# A nanobody against a Bacillaceae FMN reductase

The nanobody covers a patch of the target, an NADPH-dependent FMN reductase from Bacillaceae, formed mainly by one helix and the strand beside it. Nonpolar side chains lie among charged ones here, with a second helix at the edge. All structures and binding effects below are computed; none is measured at the bench.

Target sequence: MKIAVISGTLVGSKPAVLAIQAVERLKQKNIEVVYINFKDYEFEFCDGRSIEEYNKDTKDLICLLEDVQGFIISTSILHGLIPGILKNFFEVMPMSIFRNKIFGYIASAGNEKHYLAIEYSLKPLASYLNAISLPKYVLSLSSDFNKSGEIINEGIVTEIEELVNNIIHTASNISA

Starting nanobody: EVQLVESGGGLVQAGGSLRLSCVASGISLSRKLTAWYRQPPGNERDWVATIDNQIIVYADSVKGRFTVSRDNAKNTLYLQMNSLEPEDTATYYCWDNKYDIWGQGTLVTVSS

Numbering is sequential along each chain and follows no antibody scheme. Each mutant is built on the best design so far, the parent.

## L33F and V57I

The binder's Leu33, in CDR1, rests on target Tyr35, while its Val57, in CDR2, lies against Val17 and Ile20 of the target helix. Introduced together, L33F and V57I are predicted to impair binding, so the parent stays.

Phe33 adds contacts with target Ile20 and Val23, and Ile57 keeps valine's partners. The contacts don't explain the loss, and either substitution could be responsible.

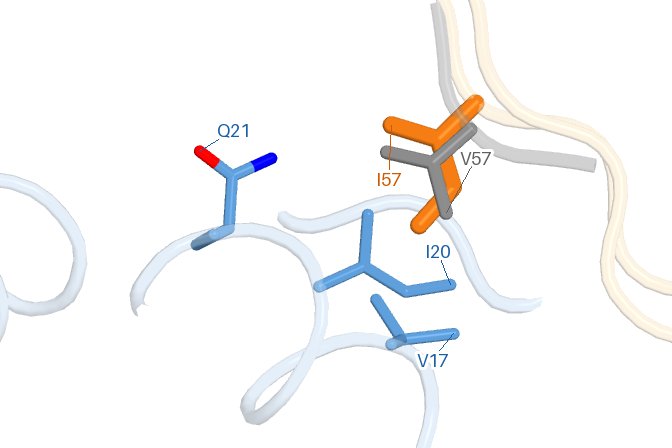
V57I beside target Val17, Ile20 and Gln21, with the old side chain gray, the new one orange and target residues blue. Each close-up shows one of several predicted models, with close polar atoms joined by dashes; the text counts only contacts that most of the models share.

## T50I and I55T

In CDR2, Thr50 touches target Ile20 and hydrogen-bonds to Glu24, while Ile55 meets target Ser13. Predicted affinity after T50I and I55T is sharply reduced.

The mutant has no reliable placement on the target. One substitution removes a hydroxyl beside a carboxylate and the other trims a nonpolar side chain, but their effects can't be separated.

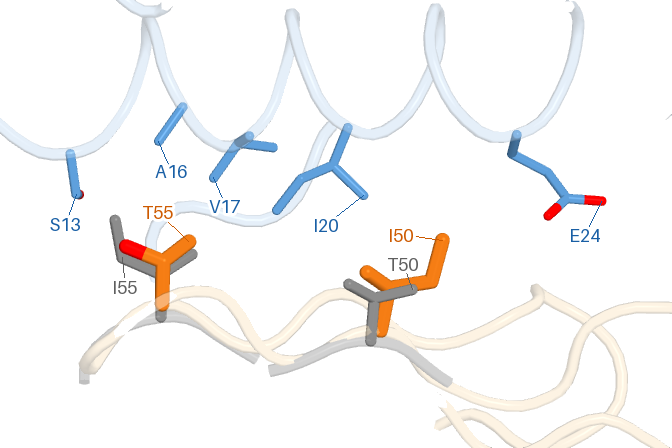
I55T and T50I with target Ser13, Ala16, Val17, Ile20 and Glu24.

## I55F and N97A

Here Ile55 changes along with CDR3's Asn97, which hydrogen-bonds to the backbone of target Tyr35. Bearing I55F and N97A, the binder is expected to bind far less strongly.

No convincing complex emerges. A phenyl ring may be too bulky against the helix, and alanine has no side-chain group to bond with the strand.

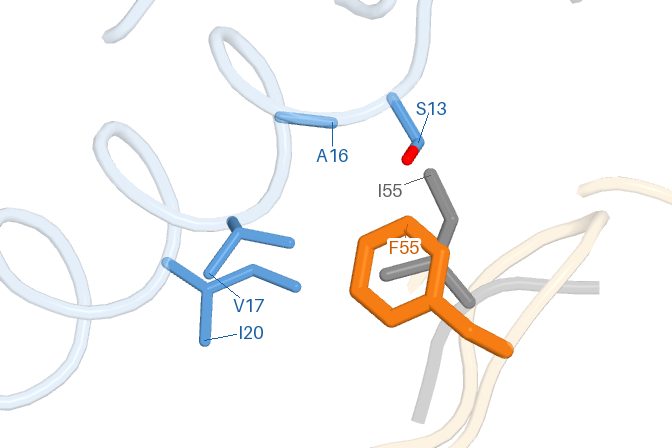
I55F with target Ser13, Ala16, Val17 and Ile20.

## V57A

Val57 sits against target Val17 and Ile20, two residues about a helical turn apart. Were the binder to take on V57A, the predicted result would be a large loss of binding.

Removing just two methyl groups leaves the binding mode uncertain. Presumably alanine is too short to cover this nonpolar patch.

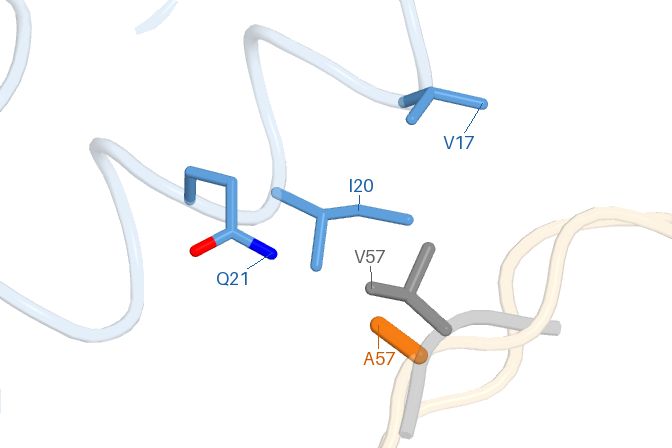
V57A with target Val17, Ile20 and Gln21.

## V57W and N97V

This mutant enlarges Val57, on the target helix, and replaces Asn97, which bonds to the strand. In this binder, V57W and N97V are predicted to impair binding severely.

Again there is no dependable pose. The indole may not fit, which with the alanine result would suggest a narrow size preference at 57, but the loss of Asn97's amide could also be to blame.

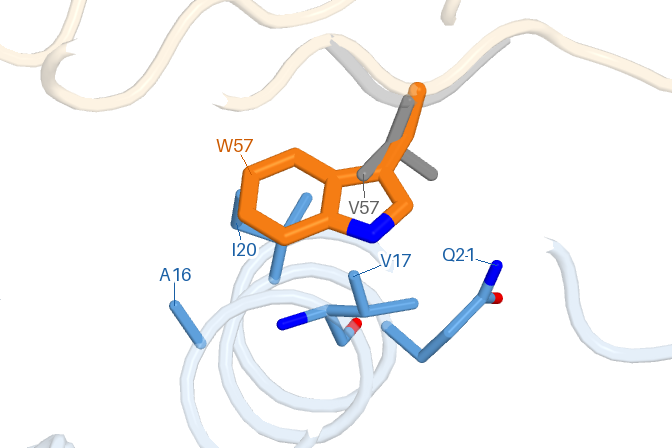
V57W laid onto the parent's pose, with target Ala16, Val17, Ile20 and Gln21.

## L33I and D52S

Binder Leu33 and Asp52 both touch target Tyr35. Asp52, in CDR2, also hydrogen-bonds to Tyr35 and Asn37, though it lies near the like-charged target Asp40. After L33I and D52S, computed affinity falls steeply.

The mutant finds no settled position. Serine would relieve the repulsion but may be too short to keep both bonds, and isoleucine's earlier branching could also disturb the fit.

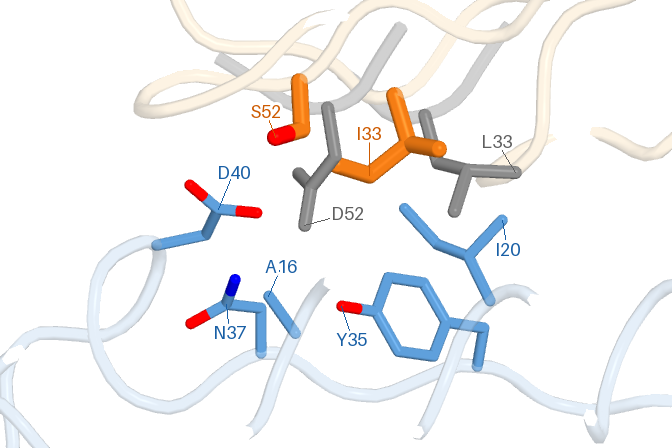
D52S and L33I with target Ala16, Ile20, Tyr35, Asn37 and Asp40.

## I55M

Ile55, the binder's contact with target Ser13, now changes alone. With I55M, the binder is predicted to bind much more weakly.

Its placement is unresolved. Methionine is also nonpolar, so shape is the likelier problem: a long, flexible chain replaces a compact, branched one.

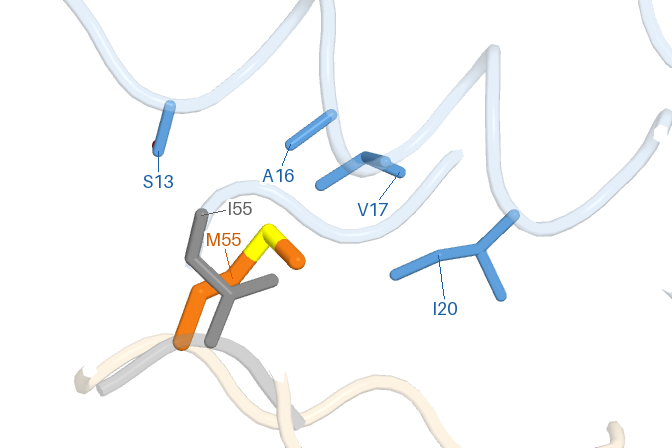
I55M with target Ser13, Ala16, Val17 and Ile20.

## N53H

Asn53, in CDR2, makes no lasting contact with the target. Were it replaced through N53H, the modelled result would be improved binding.

His53 lies against target Lys39 and Asp40 and hydrogen-bonds to Asp40. The imidazole probably helps by offering a broader surface and a donor within reach of the carboxylate. This mutant becomes the parent.

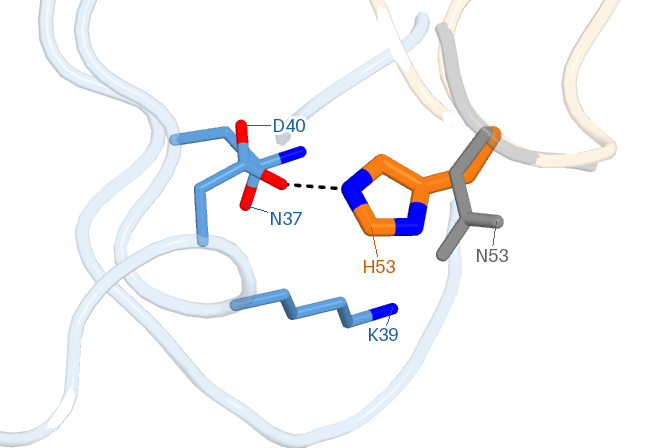
N53H with target Asn37, Lys39 and Asp40.

## S28T

Ser28, in CDR1, has no persistent partner on the target. Introducing S28T has essentially no predicted effect on binding.

Thr28 doesn't engage the target either, so its extra methyl presumably has nothing to act on. The parent keeps serine.

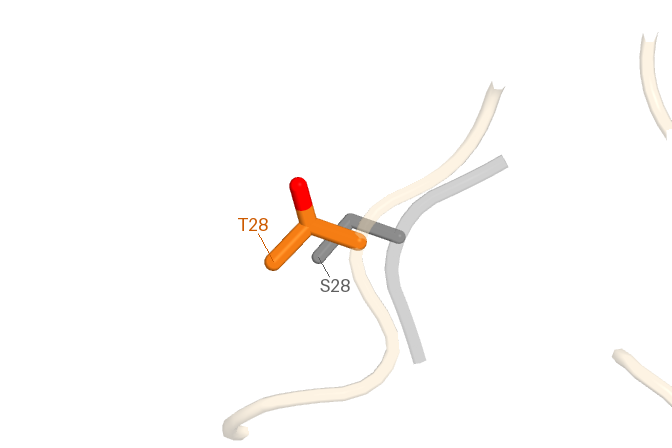
S28T, with no target residue close enough to draw.

## L33Y and N97Y

In the current parent, Leu33 rests on target Tyr35, and Asn97 only grazes target Val33 and Tyr35. Predicted affinity after L33Y and N97Y is improved, and both are carried forward.

Binder Tyr33 touches target Ile20, Val23 and Tyr35, as phenylalanine did, and adds a hydrogen bond to Glu24. Tyr97 lies against target Tyr35 and bonds to its backbone. Elsewhere, binder Ile55 gains target Ala16, binder Val57 gains Gln21, and binder Asp60 is no longer near the like-charged Glu154. Tyrosine's combination of ring and hydroxyl plausibly suits this mixed surface, though neither substitution can take the credit alone.

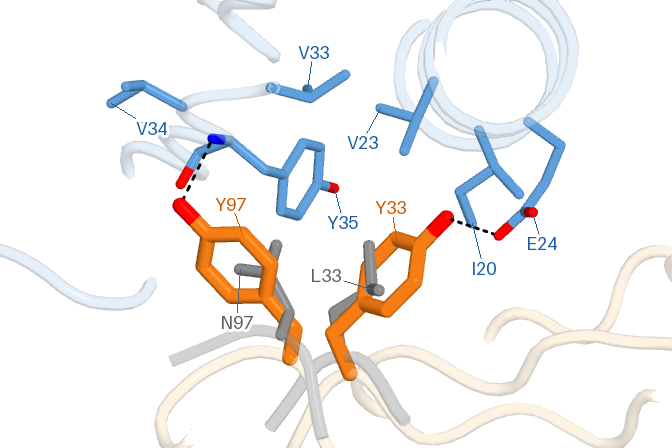
L33Y and N97Y with target Ile20, Val23, Glu24, Val33, Val34 and Tyr35.

## Y58V and Y97E

Tyr58, in CDR2, brushes target Gln21 and Glu150, while Tyr97 packs and bonds at target Tyr35. Bearing Y58V and Y97E, the binder is expected to bind less strongly, so neither is kept.

Val58 just reaches Gln21. Glu97 still touches Tyr35 but loses the backbone bond. Binder Tyr37 gains packing on target Glu24, while Thr50's bond to Glu24 and Ile55's contact with Ala16 disappear. A poorer grip on the strand is a plausible cause, though position 58 may contribute.

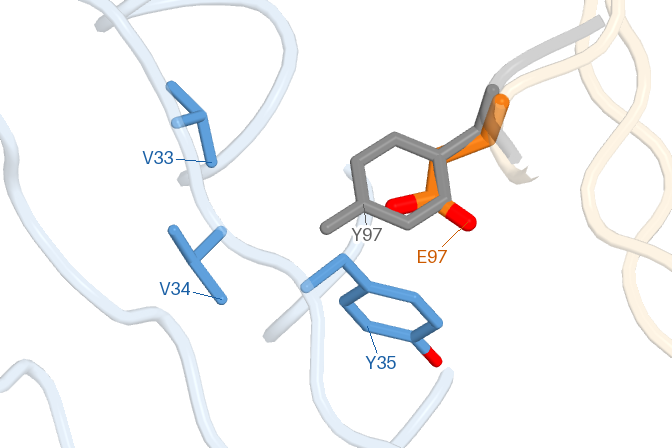
Y97E with target Val33, Val34 and Tyr35.

## T50Y and Y97L

Binder Thr50 meets the helix at Ile20 and Glu24, and Tyr97 holds the strand at Tyr35. Were the binder to take on T50Y and Y97L, a large loss of binding is predicted.

No trustworthy pose results. Tyrosine may crowd the space threonine occupies, and leucine's side chain can't hydrogen-bond to the strand.

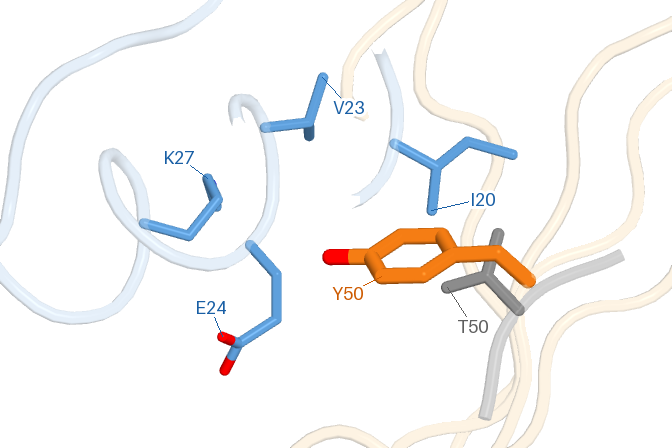
T50Y with target Ile20, Val23, Glu24 and Lys27.

## Y33Q

The binder's Tyr33 spans helix and strand, touching Ile20, Val23 and Tyr35 and bonding to Glu24. Introduced alone, Y33Q is predicted to impair binding greatly.

Gln33 keeps Tyr35 and bonds to target Asp40, but gives up the helix. Binder Tyr97 trades its strand bond for one to Glu24, Val57 loses target Gln21, and Lys63 loses a bond to the backbone of target Ile151. Asp60 again approaches target Glu154. Tyrosine's reach across both elements seems to hold the interface in register, and the parent retains it.

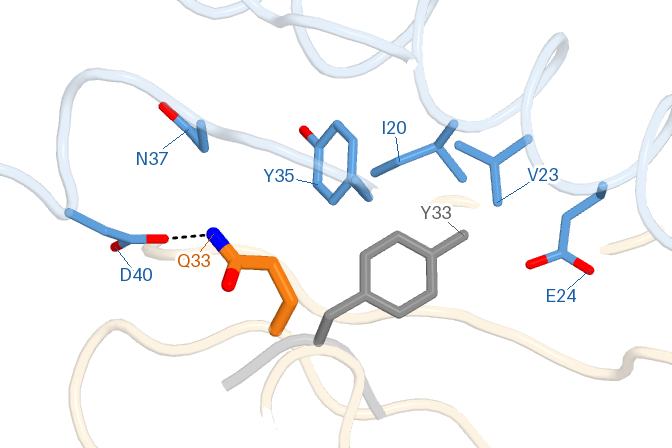
Y33Q with target Ile20, Val23, Glu24, Tyr35, Asn37 and Asp40.

## T50K and Y97R

Thr50, bonded to target Glu24, and Tyr97, bonded to the strand, both give way to basic residues. Computed affinity after T50K and Y97R is much reduced.

The binder can't be placed with confidence. Positive charge might seem to suit the nearby Glu24, but these long chains may fit poorly or be costly to bury.

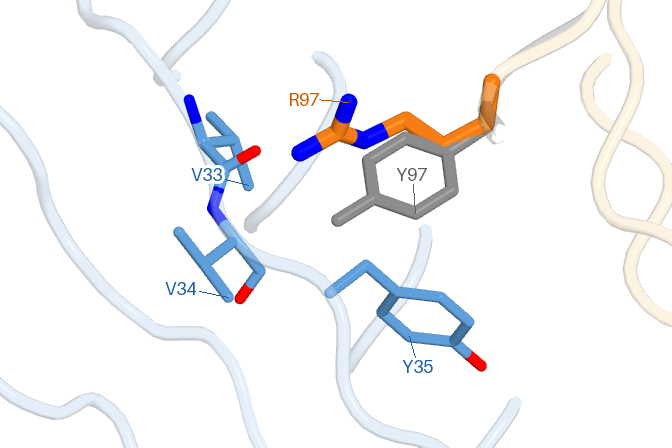
Y97R laid onto the parent's pose, with target Val33, Val34 and Tyr35.

## K32G and I55V

Lys32, in CDR1, has no stable target contact, while Ile55 now lies against target Ser13, Ala16 and Val17. Bearing K32G and I55V, the binder is predicted to bind more strongly, and both are kept.

Gly32 makes no steady contact either, and Val55 retains all three partners. Binder Tyr37 gains packing on target Glu24, but Thr50 loses its bond there and Asp60 is again close to Glu154. These contacts don't readily explain the gain. Valine may sit more snugly, or glycine may let CDR1 relax.

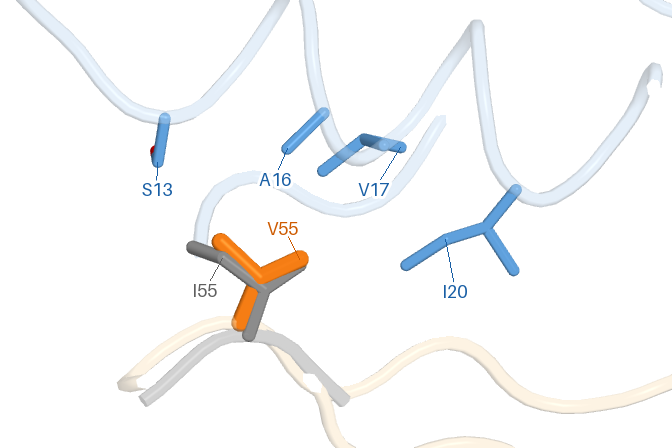
I55V with target Ser13, Ala16, Val17 and Ile20.

## What this target wants

The best design carries K32G, L33Y, N53H, I55V and N97Y. Its modelled interface is confident, and its predicted binding is far better than the starting nanobody's.

Final sequence: EVQLVESGGGLVQAGGSLRLSCVASGISLSRGYTAWYRQPPGNERDWVATIDHQVIVYADSVKGRFTVSRDNAKNTLYLQMNSLEPEDTATYYCWDYKYDIWGQGTLVTVSS

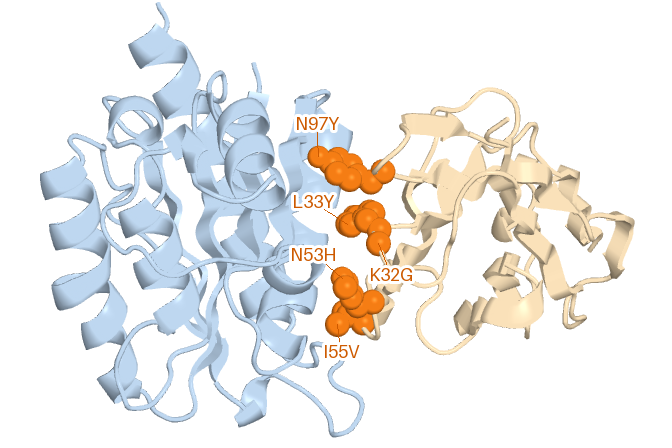
The final complex, with the target pale blue, the binder pale orange and side chains that differ from the start as orange spheres.

The predictions favor tyrosine at binder position 33, bridging target Ile20, Val23 and Glu24 to Tyr35, and another at 97, holding the strand by packing and a backbone bond. Along the helix they favor compact, branched side chains: valine at 55 and 57, and threonine at 50, although its hydrogen bond appears dispensable.

On the polar side, they favor histidine at 53, facing target Lys39 and Asp40, and keeping Asp52 bonded to Tyr35 and Asn37. The binder's Tyr37, Trp47 and Trp95, never varied, cover target Glu24 and Lys27.

The clearest things to avoid are alanine at 57, methionine at 55 and glutamine at 33. Large residues at 50, 55 or 57 and charged ones at 97 also fare poorly in the predictions, but only in double mutants, so those warnings are less certain.